# Designing a nanobody against a bacterial cytotoxin

The target is a cytotoxin from Thermodesulfobacteriota, possibly a single domain of it.

Target sequence: MDSKRTKAFKSLFNNLPDNIKESARKQYKVFLENQSHPSLRRKQVGSTRNNRFKVYEVTICMGYRATYFRDEDVYVWFWIGTHDSFDKRY

Starting nanobody, numbered sequentially rather than by an antibody scheme: QVQLVESGGGLVQAGGSLRLSCAASGRTSSLDTMGWFRQAPGKERESVAAIILSVDTAHYADSVKGRFTISRDNSKNTVYLQMNSLKPEDTAVYYCAAASDFRDWYLGGPAYWGQGTQVTVSS

This is the structural model for those sequences.
């Protein structure tokens, strides 16, 4: 498993409160051990019928989420933040 | 303040190949995602391939995976789409696009678009 973090993800993470950063680190360890762990509440974001955008969301803690897409064994984390802020532009 | 200039479209027989190019100019330092959308007649515009520049990693639509390859040159201002094993269903107008990040690409579409280039695949 190989993980990459986009420029935007790094900026968003750096701006999180310290307790949320700690929760994100703990959840990432859980993800590395078991991507299907119930606490992650992993789900596909967007339309599943077309599968055009296979983007996944995991739970960091109450109110906070992170998103990634997968290319084979490479996981690209591109967003982290509050649930309400993910769709705010649209 | 970002201009996208694409080239390389045309008419090709099924099973053939085409290579699209897209050059970006202007204030490109804020861009982290570049790539291609396409729109066939009667269909909604769909993402084909995107490359995230900061991590040099691509995202492909399932329908083109294994056949299309997105790449960039060392300047990071030009991206290419190599389209192999073309099928009639690949017929569409192909648009180069650029965004500040992949979330923008995914959610609402990129801020910058090329003029589009027609790709026609005949049987």

All structures and binding effects described here are computed predictions, not measurements.

## 1. V55Y

The binder's Val55, in CDR2, rests against target Lys4 and hydrogen-bonds to it through its own backbone. With tyrosine here, the modelled interface deteriorates sharply, and no reliable binding arrangement emerges. A large ring may not fit where the backbone lies so close to the target's strand. The starting design remains the current lead.

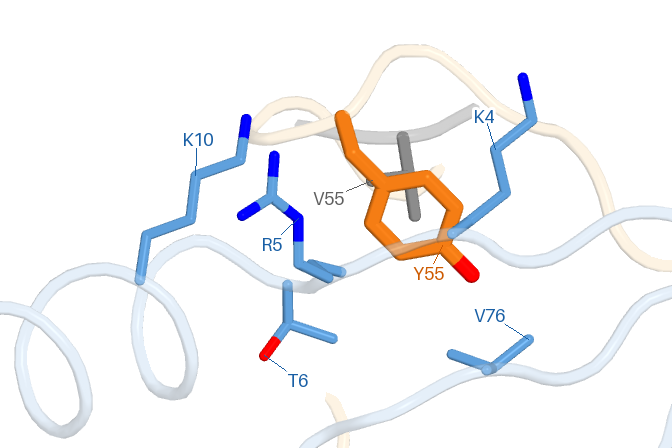
V55Y near target Lys4, Arg5 and Thr6, with the old side chain gray, the new one orange and target residues blue. The close-ups each come from a single predicted structure, whose polar contacts are dashed; only those that persist from model to model count as bonds in the text.

## 2. D32W + G109S

The binder's Asp32, in CDR1, only grazes target Thr6 and Lys7, while Gly109 in CDR3 has no lasting contact. The modelled interface deteriorates severely, leaving the mutant's placement uncertain. Tryptophan could crowd the edge of the site, or serine could restrict a loop that needs glycine's flexibility.

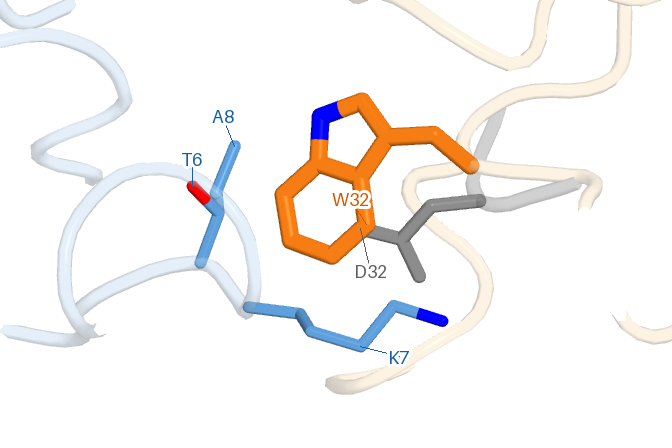
D32W overlaid on the current lead's pose, beside target Thr6, Lys7 and Ala8.

## 3. A58F + D104N

Ala58 in CDR2 brushes target Phe69 and Asp71, and Asp104 in CDR3 forms a salt bridge with target Arg89. The pair causes a large deterioration of the modelled interface, with no dependable pose. Asparagine lacks the charge needed for the salt bridge, although the added bulk at 58 could equally be responsible.

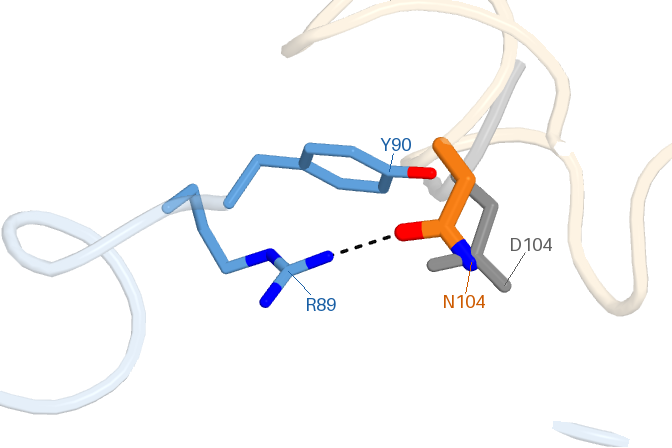
D104N beside target Arg89 and Tyr90.

## 4. S54T + D101M

Ser54 in CDR2 hydrogen-bonds to the backbone of target Lys7, and Asp101 in CDR3 lies against target Ala8. The modelled interface deteriorates greatly, and the mutant cannot be placed with confidence. Both substitutions add bulk beside the same short helical stretch, which may have little room to spare.

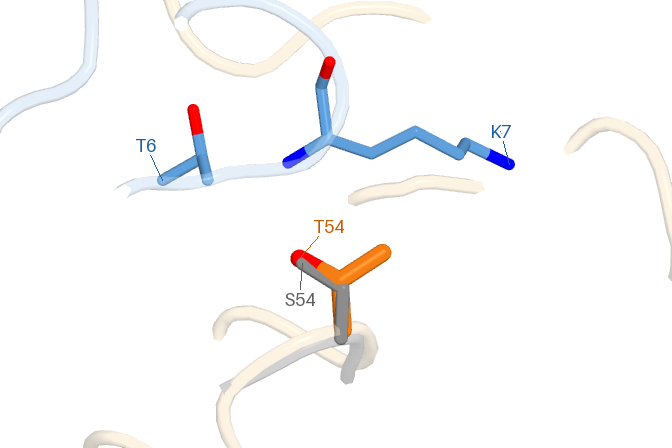
S54T overlaid on the current lead's pose, near target Thr6 and Lys7.

## 5. F102L + G108E

In the binder's CDR3, Phe102 sits against target Phe69 and Phe78, while Gly108 skims target Tyr90. A steep deterioration of the modelled interface follows, without a credible pose. Leucine is hydrophobic but may be a poor replacement for a flat ring among aromatic neighbours. Glutamate may also disturb the loop.

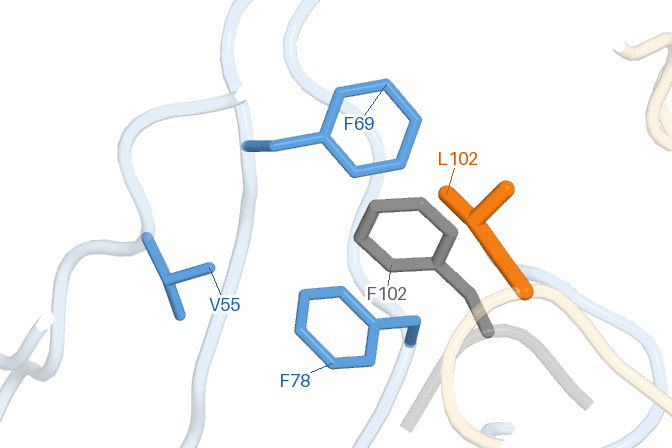
F102L with target Val55, Phe69 and Phe78.

## 6. I52D + R103I

Ile52 in CDR2 touches target Thr6 and Phe69. Arg103 in CDR3 lies along target Phe78, Trp79 and Phe86 and hydrogen-bonds to the backbone of Ser85, though it comes close to the like-charged Arg89. The modelled interface deteriorates drastically, and no pose can be trusted. Aspartate would put a charge against a nonpolar ring, and isoleucine cannot make arginine's side-chain hydrogen bond, so either could be costly.

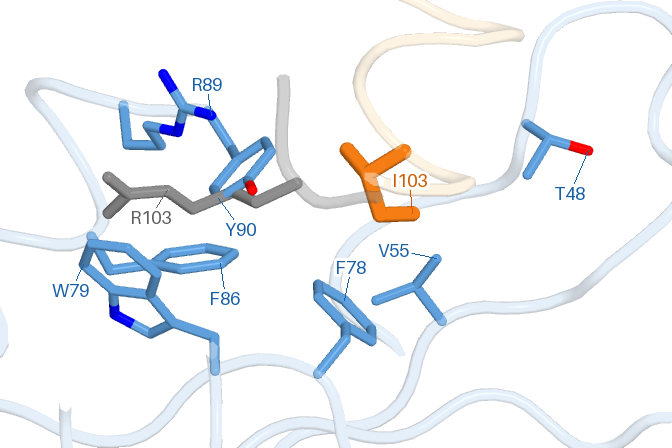
R103I among target Phe78, Trp79, Phe86 and Arg89.

## 7. V55Q

This mutant returns to the binder's Val55 and its backbone hydrogen bond with target Lys4. Glutamine makes the modelled interface deteriorate sharply, again without a settled pose. Since tyrosine does the same, this position probably prefers a compact side chain, with valine's branching helping to keep the backbone extended.

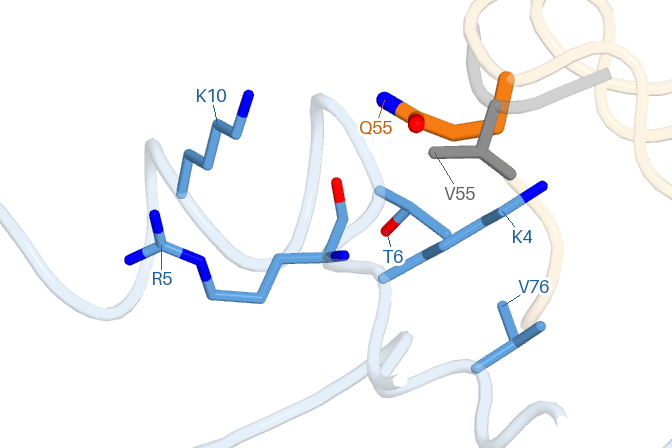
V55Q overlaid on the current lead's pose, near target Lys4, Arg5 and Thr6.

## 8. W105F

Trp105 in the binder's CDR3 makes no consistent contact with the target. With phenylalanine in its place, the modelled interface improves greatly, and this mutant becomes the current lead.

The new ring meets target Phe53, as does the binder's Ala50. Binder Ser47 and His59 gain hydrogen bonds to the backbones of target Arg52 and Lys54 respectively, while binder Ser54 loses its bond to Lys7. The smaller ring probably lets this target loop settle more closely against the nanobody.

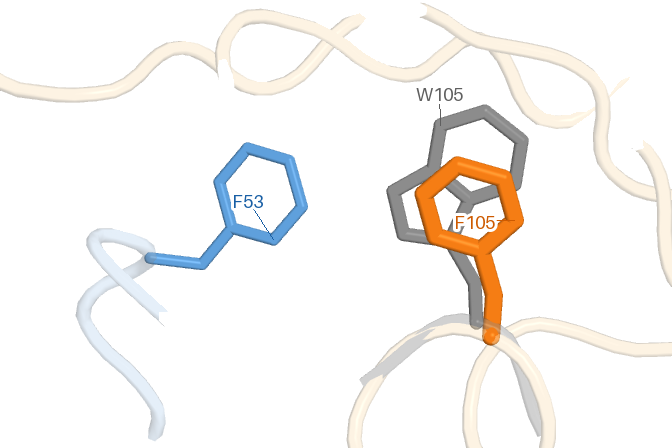
W105F beside target Phe53.

## 9. A58S + R103A

In the current lead, binder Ala58 still only grazes target Phe69 and Asp71. Binder Arg103 lies on target Phe78, Trp79 and Phe86, hydrogen-bonding to the backbones of Ser85, Phe86 and Lys88. The modelled interface deteriorates by a wide margin.

Ser58 adds no contact, and Ala103 touches only target Phe78 and Tyr90. Further away, binder Glu46 loses its salt bridge with target Arg52, and binder Ser47 loses its bonds to Asn50 and Arg52. Removing arginine's anchoring may loosen the whole site, but serine's share is unknown.

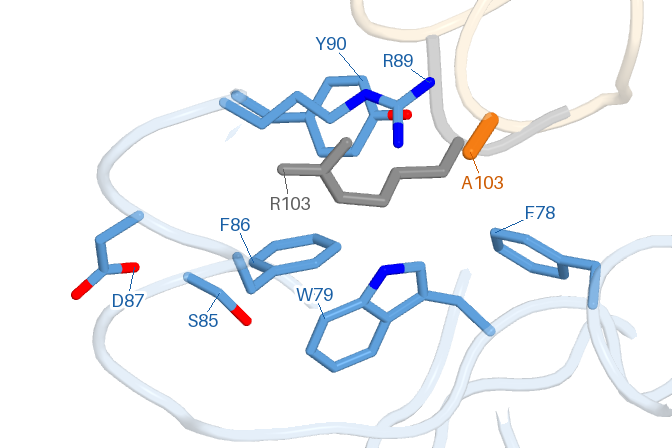
R103A with target Phe78, Trp79, Phe86 and Tyr90.

## 10. L107E

Leu107 in the binder's CDR3 contacts target Phe86 and Asp87. Glutamate brings a major deterioration of the modelled interface.

The nanobody shifts, with Glu107 hydrogen-bonding to the backbone of target Arg49 and touching Arg89. New hydrogen bonds form to target Lys7 and Arg52, but binder Glu46 loses its salt bridge. A charge is probably unwelcome in leucine's largely nonpolar site. The current lead is kept.

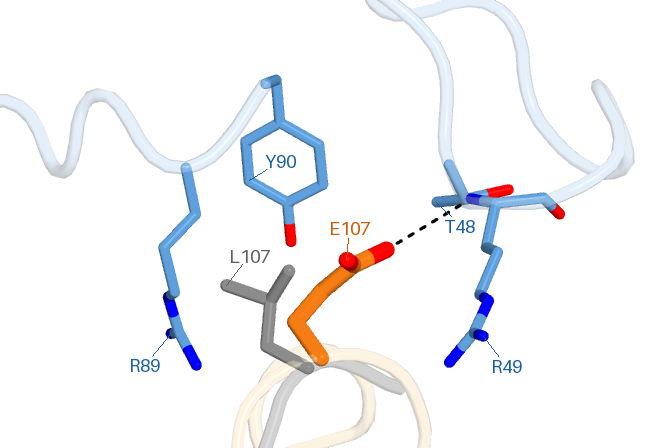
L107E near target Arg49, Arg89 and Tyr90, with the earlier binder overlaid on the mutant's pose.

## 11. S54D + R103A

Binder Ser54 now leans on target Lys7, while binder Arg103 retains its aromatic contacts and its bonds to the target backbone. The modelled interface deteriorates, though less than with A58S + R103A.

Asp54 hydrogen-bonds to the backbone of target Lys7, but Ala103 reaches only Phe78, and binder Tyr106 loses contact with target Val45. The gain in CDR2 apparently does not cover the losses in CDR3.

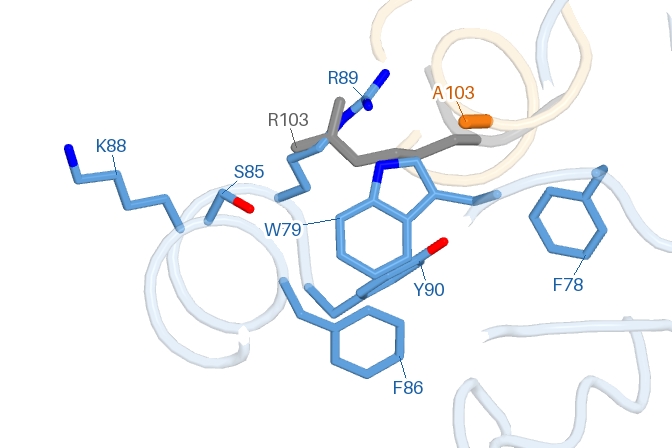
R103A near target Phe78, Trp79, Ser85 and Phe86.

## 12. S54P + R103I

The same binder positions change: Ser54 against target Lys7, and Arg103 along target Phe78, Trp79 and Phe86. Here the modelled interface deteriorates heavily, and no convincing pose is found. Proline may distort CDR2, while isoleucine gives up arginine's hydrogen bonds. Neither effect is seen in isolation.

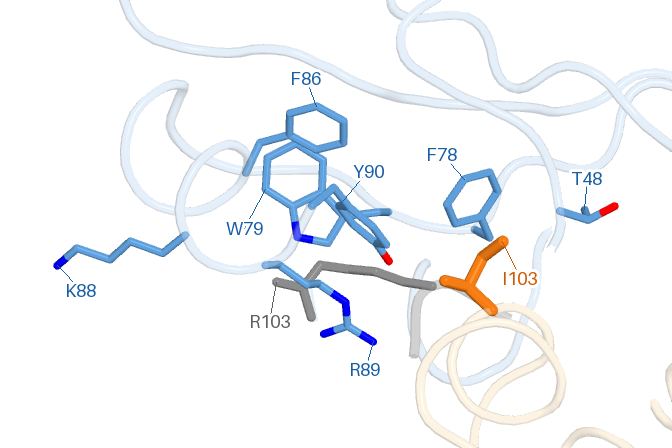
R103I beside target Phe78, Trp79, Phe86 and Lys88.

## 13. R103A + L107F

Binder Arg103 and Leu107 both touch target Phe86, with the arginine also reaching Phe78 and Trp79 and the leucine Asp87. The modelled interface improves, and both substitutions pass into the current lead.

Ala103 keeps contact with target Phe78 and Trp79, while Phe107 nestles among Val45, Phe78, Phe86 and Tyr90. Binder Asp104 gains a backbone hydrogen bond to Tyr90, although binder Glu44 and Tyr106 lose contact with target Arg49 and Val45 respectively. R103A fares poorly with its earlier partners, so the pairing may matter: alanine could free space that the new ring fills.

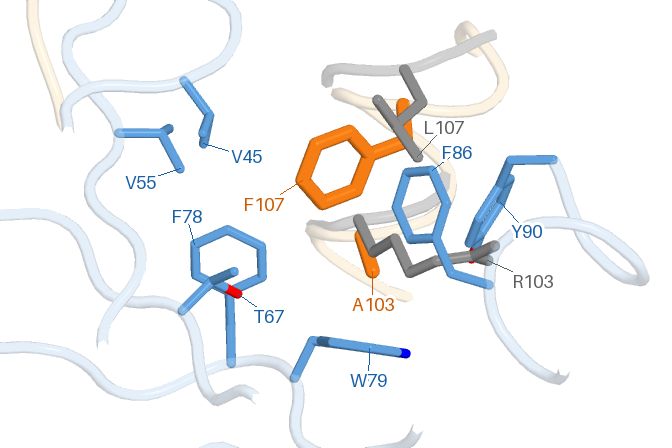
R103A + L107F among target Val45, Phe78, Trp79, Phe86 and Tyr90.

## 14. A50Y

Ala50 in the binder's CDR2 lies against target Phe53. On changing it to tyrosine, the modelled interface deteriorates.

Tyr50 still touches Phe53, and new contacts appear with target Arg49, Thr6 and Lys7. However, the hydrogen bonds from binder Ser47 and His59 to target Arg52 and Lys54 disappear, as does binder Asp62's salt bridge with Lys54. The larger side chain probably pushes this target loop out of position. Alanine stays.

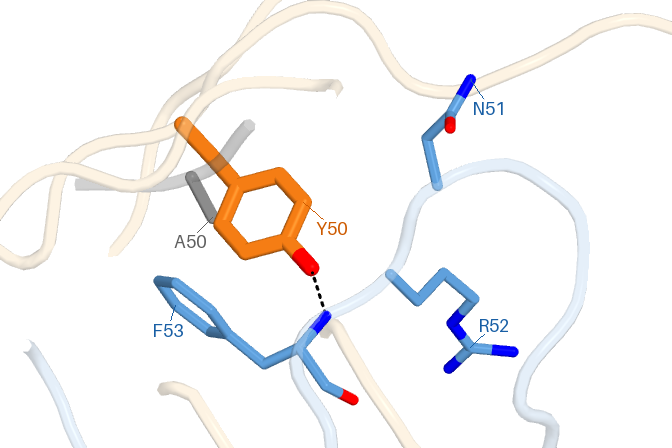
A50Y beside target Asn51, Arg52 and Phe53.

## 15. S100A + F107R

In CDR3, Ser100 has no persistent target contact, whereas Phe107 sits among target Val45, Phe78, Phe86 and Tyr90. The result is a deterioration of the modelled interface.

Ala100 remains out of contact. Arg107 lies against target Arg89 and Tyr90 and bonds to the backbone of Arg89, leaving the hydrophobic cluster. Binder Asp101 gains a salt bridge with Arg89, but binder Ala103 loses touch with target Trp79. As with glutamate, polar contacts at 107 seem a poor exchange for nonpolar packing, though S100A may contribute.

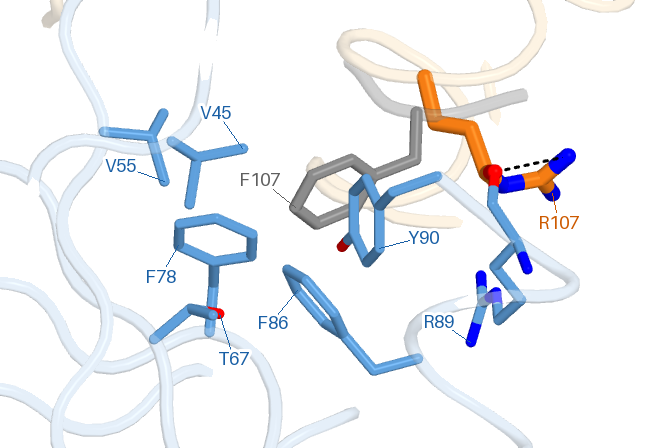
F107R with target Val45, Phe78, Phe86, Arg89 and Tyr90.

## 16. T57A + Y106T

Thr57 in CDR2 hydrogen-bonds to target Lys4 and touches Val76. Tyr106 in CDR3 rests on target Asn51, Phe53 and Val55 and bonds to the backbone of Phe53. Together the substitutions improve the modelled interface, giving a new current lead.

Ala57 keeps the Val76 contact, and Thr106 hydrogen-bonds to target Asn51 through both backbone and side chain. Binder Ala58 gains a backbone bond to target Asp71, binder Val55 reaches Thr6, and binder Ala103 reaches Tyr90, while binder Asp104 loses its backbone bond to Tyr90. Smaller side chains may allow a closer fit, but the credit cannot be divided between them.

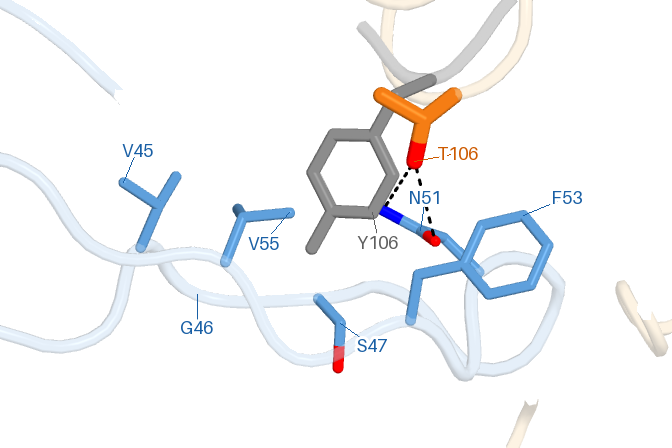
Y106T near target Val45, Asn51, Phe53 and Val55.

## 17. S54F + D101R

Binder Ser54 now scarcely reaches target Lys7, and binder Asp101 lies against target Ala8. The modelled interface deteriorates severely, with no reliable pose. Both replacements are bulky, and arginine brings positive charge toward target Arg89, so crowding or repulsion could be at work. The current lead is unchanged.

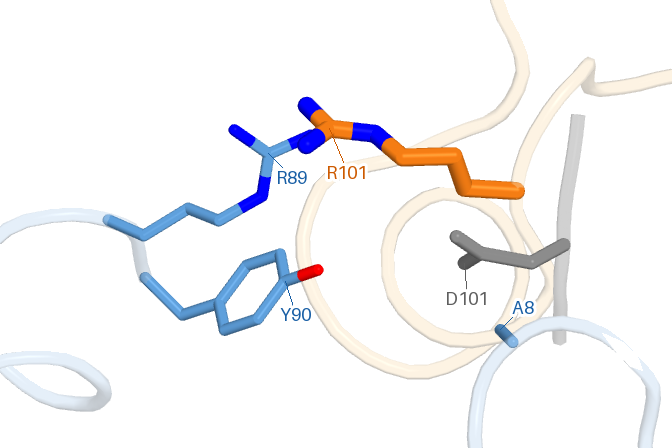
D101R overlaid on the current lead's pose, near target Ala8, Arg89 and Tyr90.

## The final design

The best design is mutant 16, which carries T57A + R103A + W105F + Y106T + L107F. Its modelled interface is confidently predicted and greatly improved over the start.

Final sequence: QVQLVESGGGLVQAGGSLRLSCAASGRTSSLDTMGWFRQAPGKERESVAAIILSVDAAHYADSVKGRFTISRDNSKNTVYLQMNSLKPEDTAVYYCAAASDFADFTFGGPAYWGQGTQVTVSS

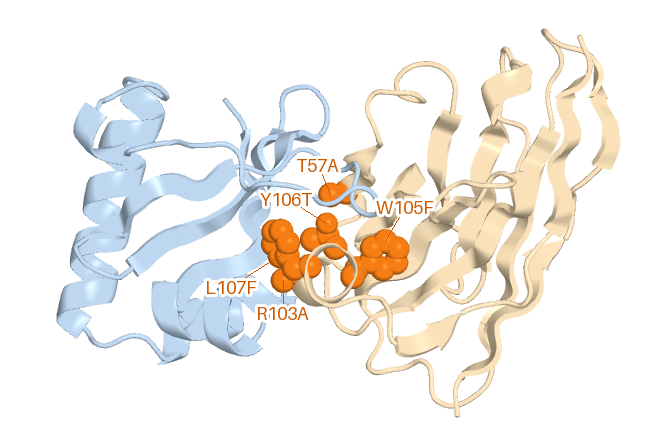
The final complex, with the target pale blue, the binder pale orange and side chains that differ from the start as orange spheres.

## What this target wants from a binder

The predictions favor moderately sized aromatic side chains in CDR3. Binder Phe102 meets target Phe53, Phe69 and Phe78, and Phe105 meets Phe53. Phe107 fills the cluster of target Val45, Val55, Phe78, Phe86 and Tyr90. Of these, only phenylalanine at 105 is shown to help on its own. Alanine at binder position 103 is favored only alongside Phe107.

Around this core, the favored designs keep side chains compact: binder Ala50 against target Phe53, Ile52 against Thr6 and Phe69, Val55 beside Lys4, and Ala57 against Val76. Polar contacts complete the site, with binder Thr106 bonding to target Asn51, and binder Ser47 and His59 to the backbone of the same loop. Binder Glu46, Asp62 and Asp104 pair with target Arg52, Lys54 and Arg89 respectively, suiting the target's positive charge.

The predictions disfavor charge at binder position 107, a large ring at 50, and longer side chains at 55. Replacing Ser54 or Asp101 also looks risky, although that evidence comes only from paired substitutions.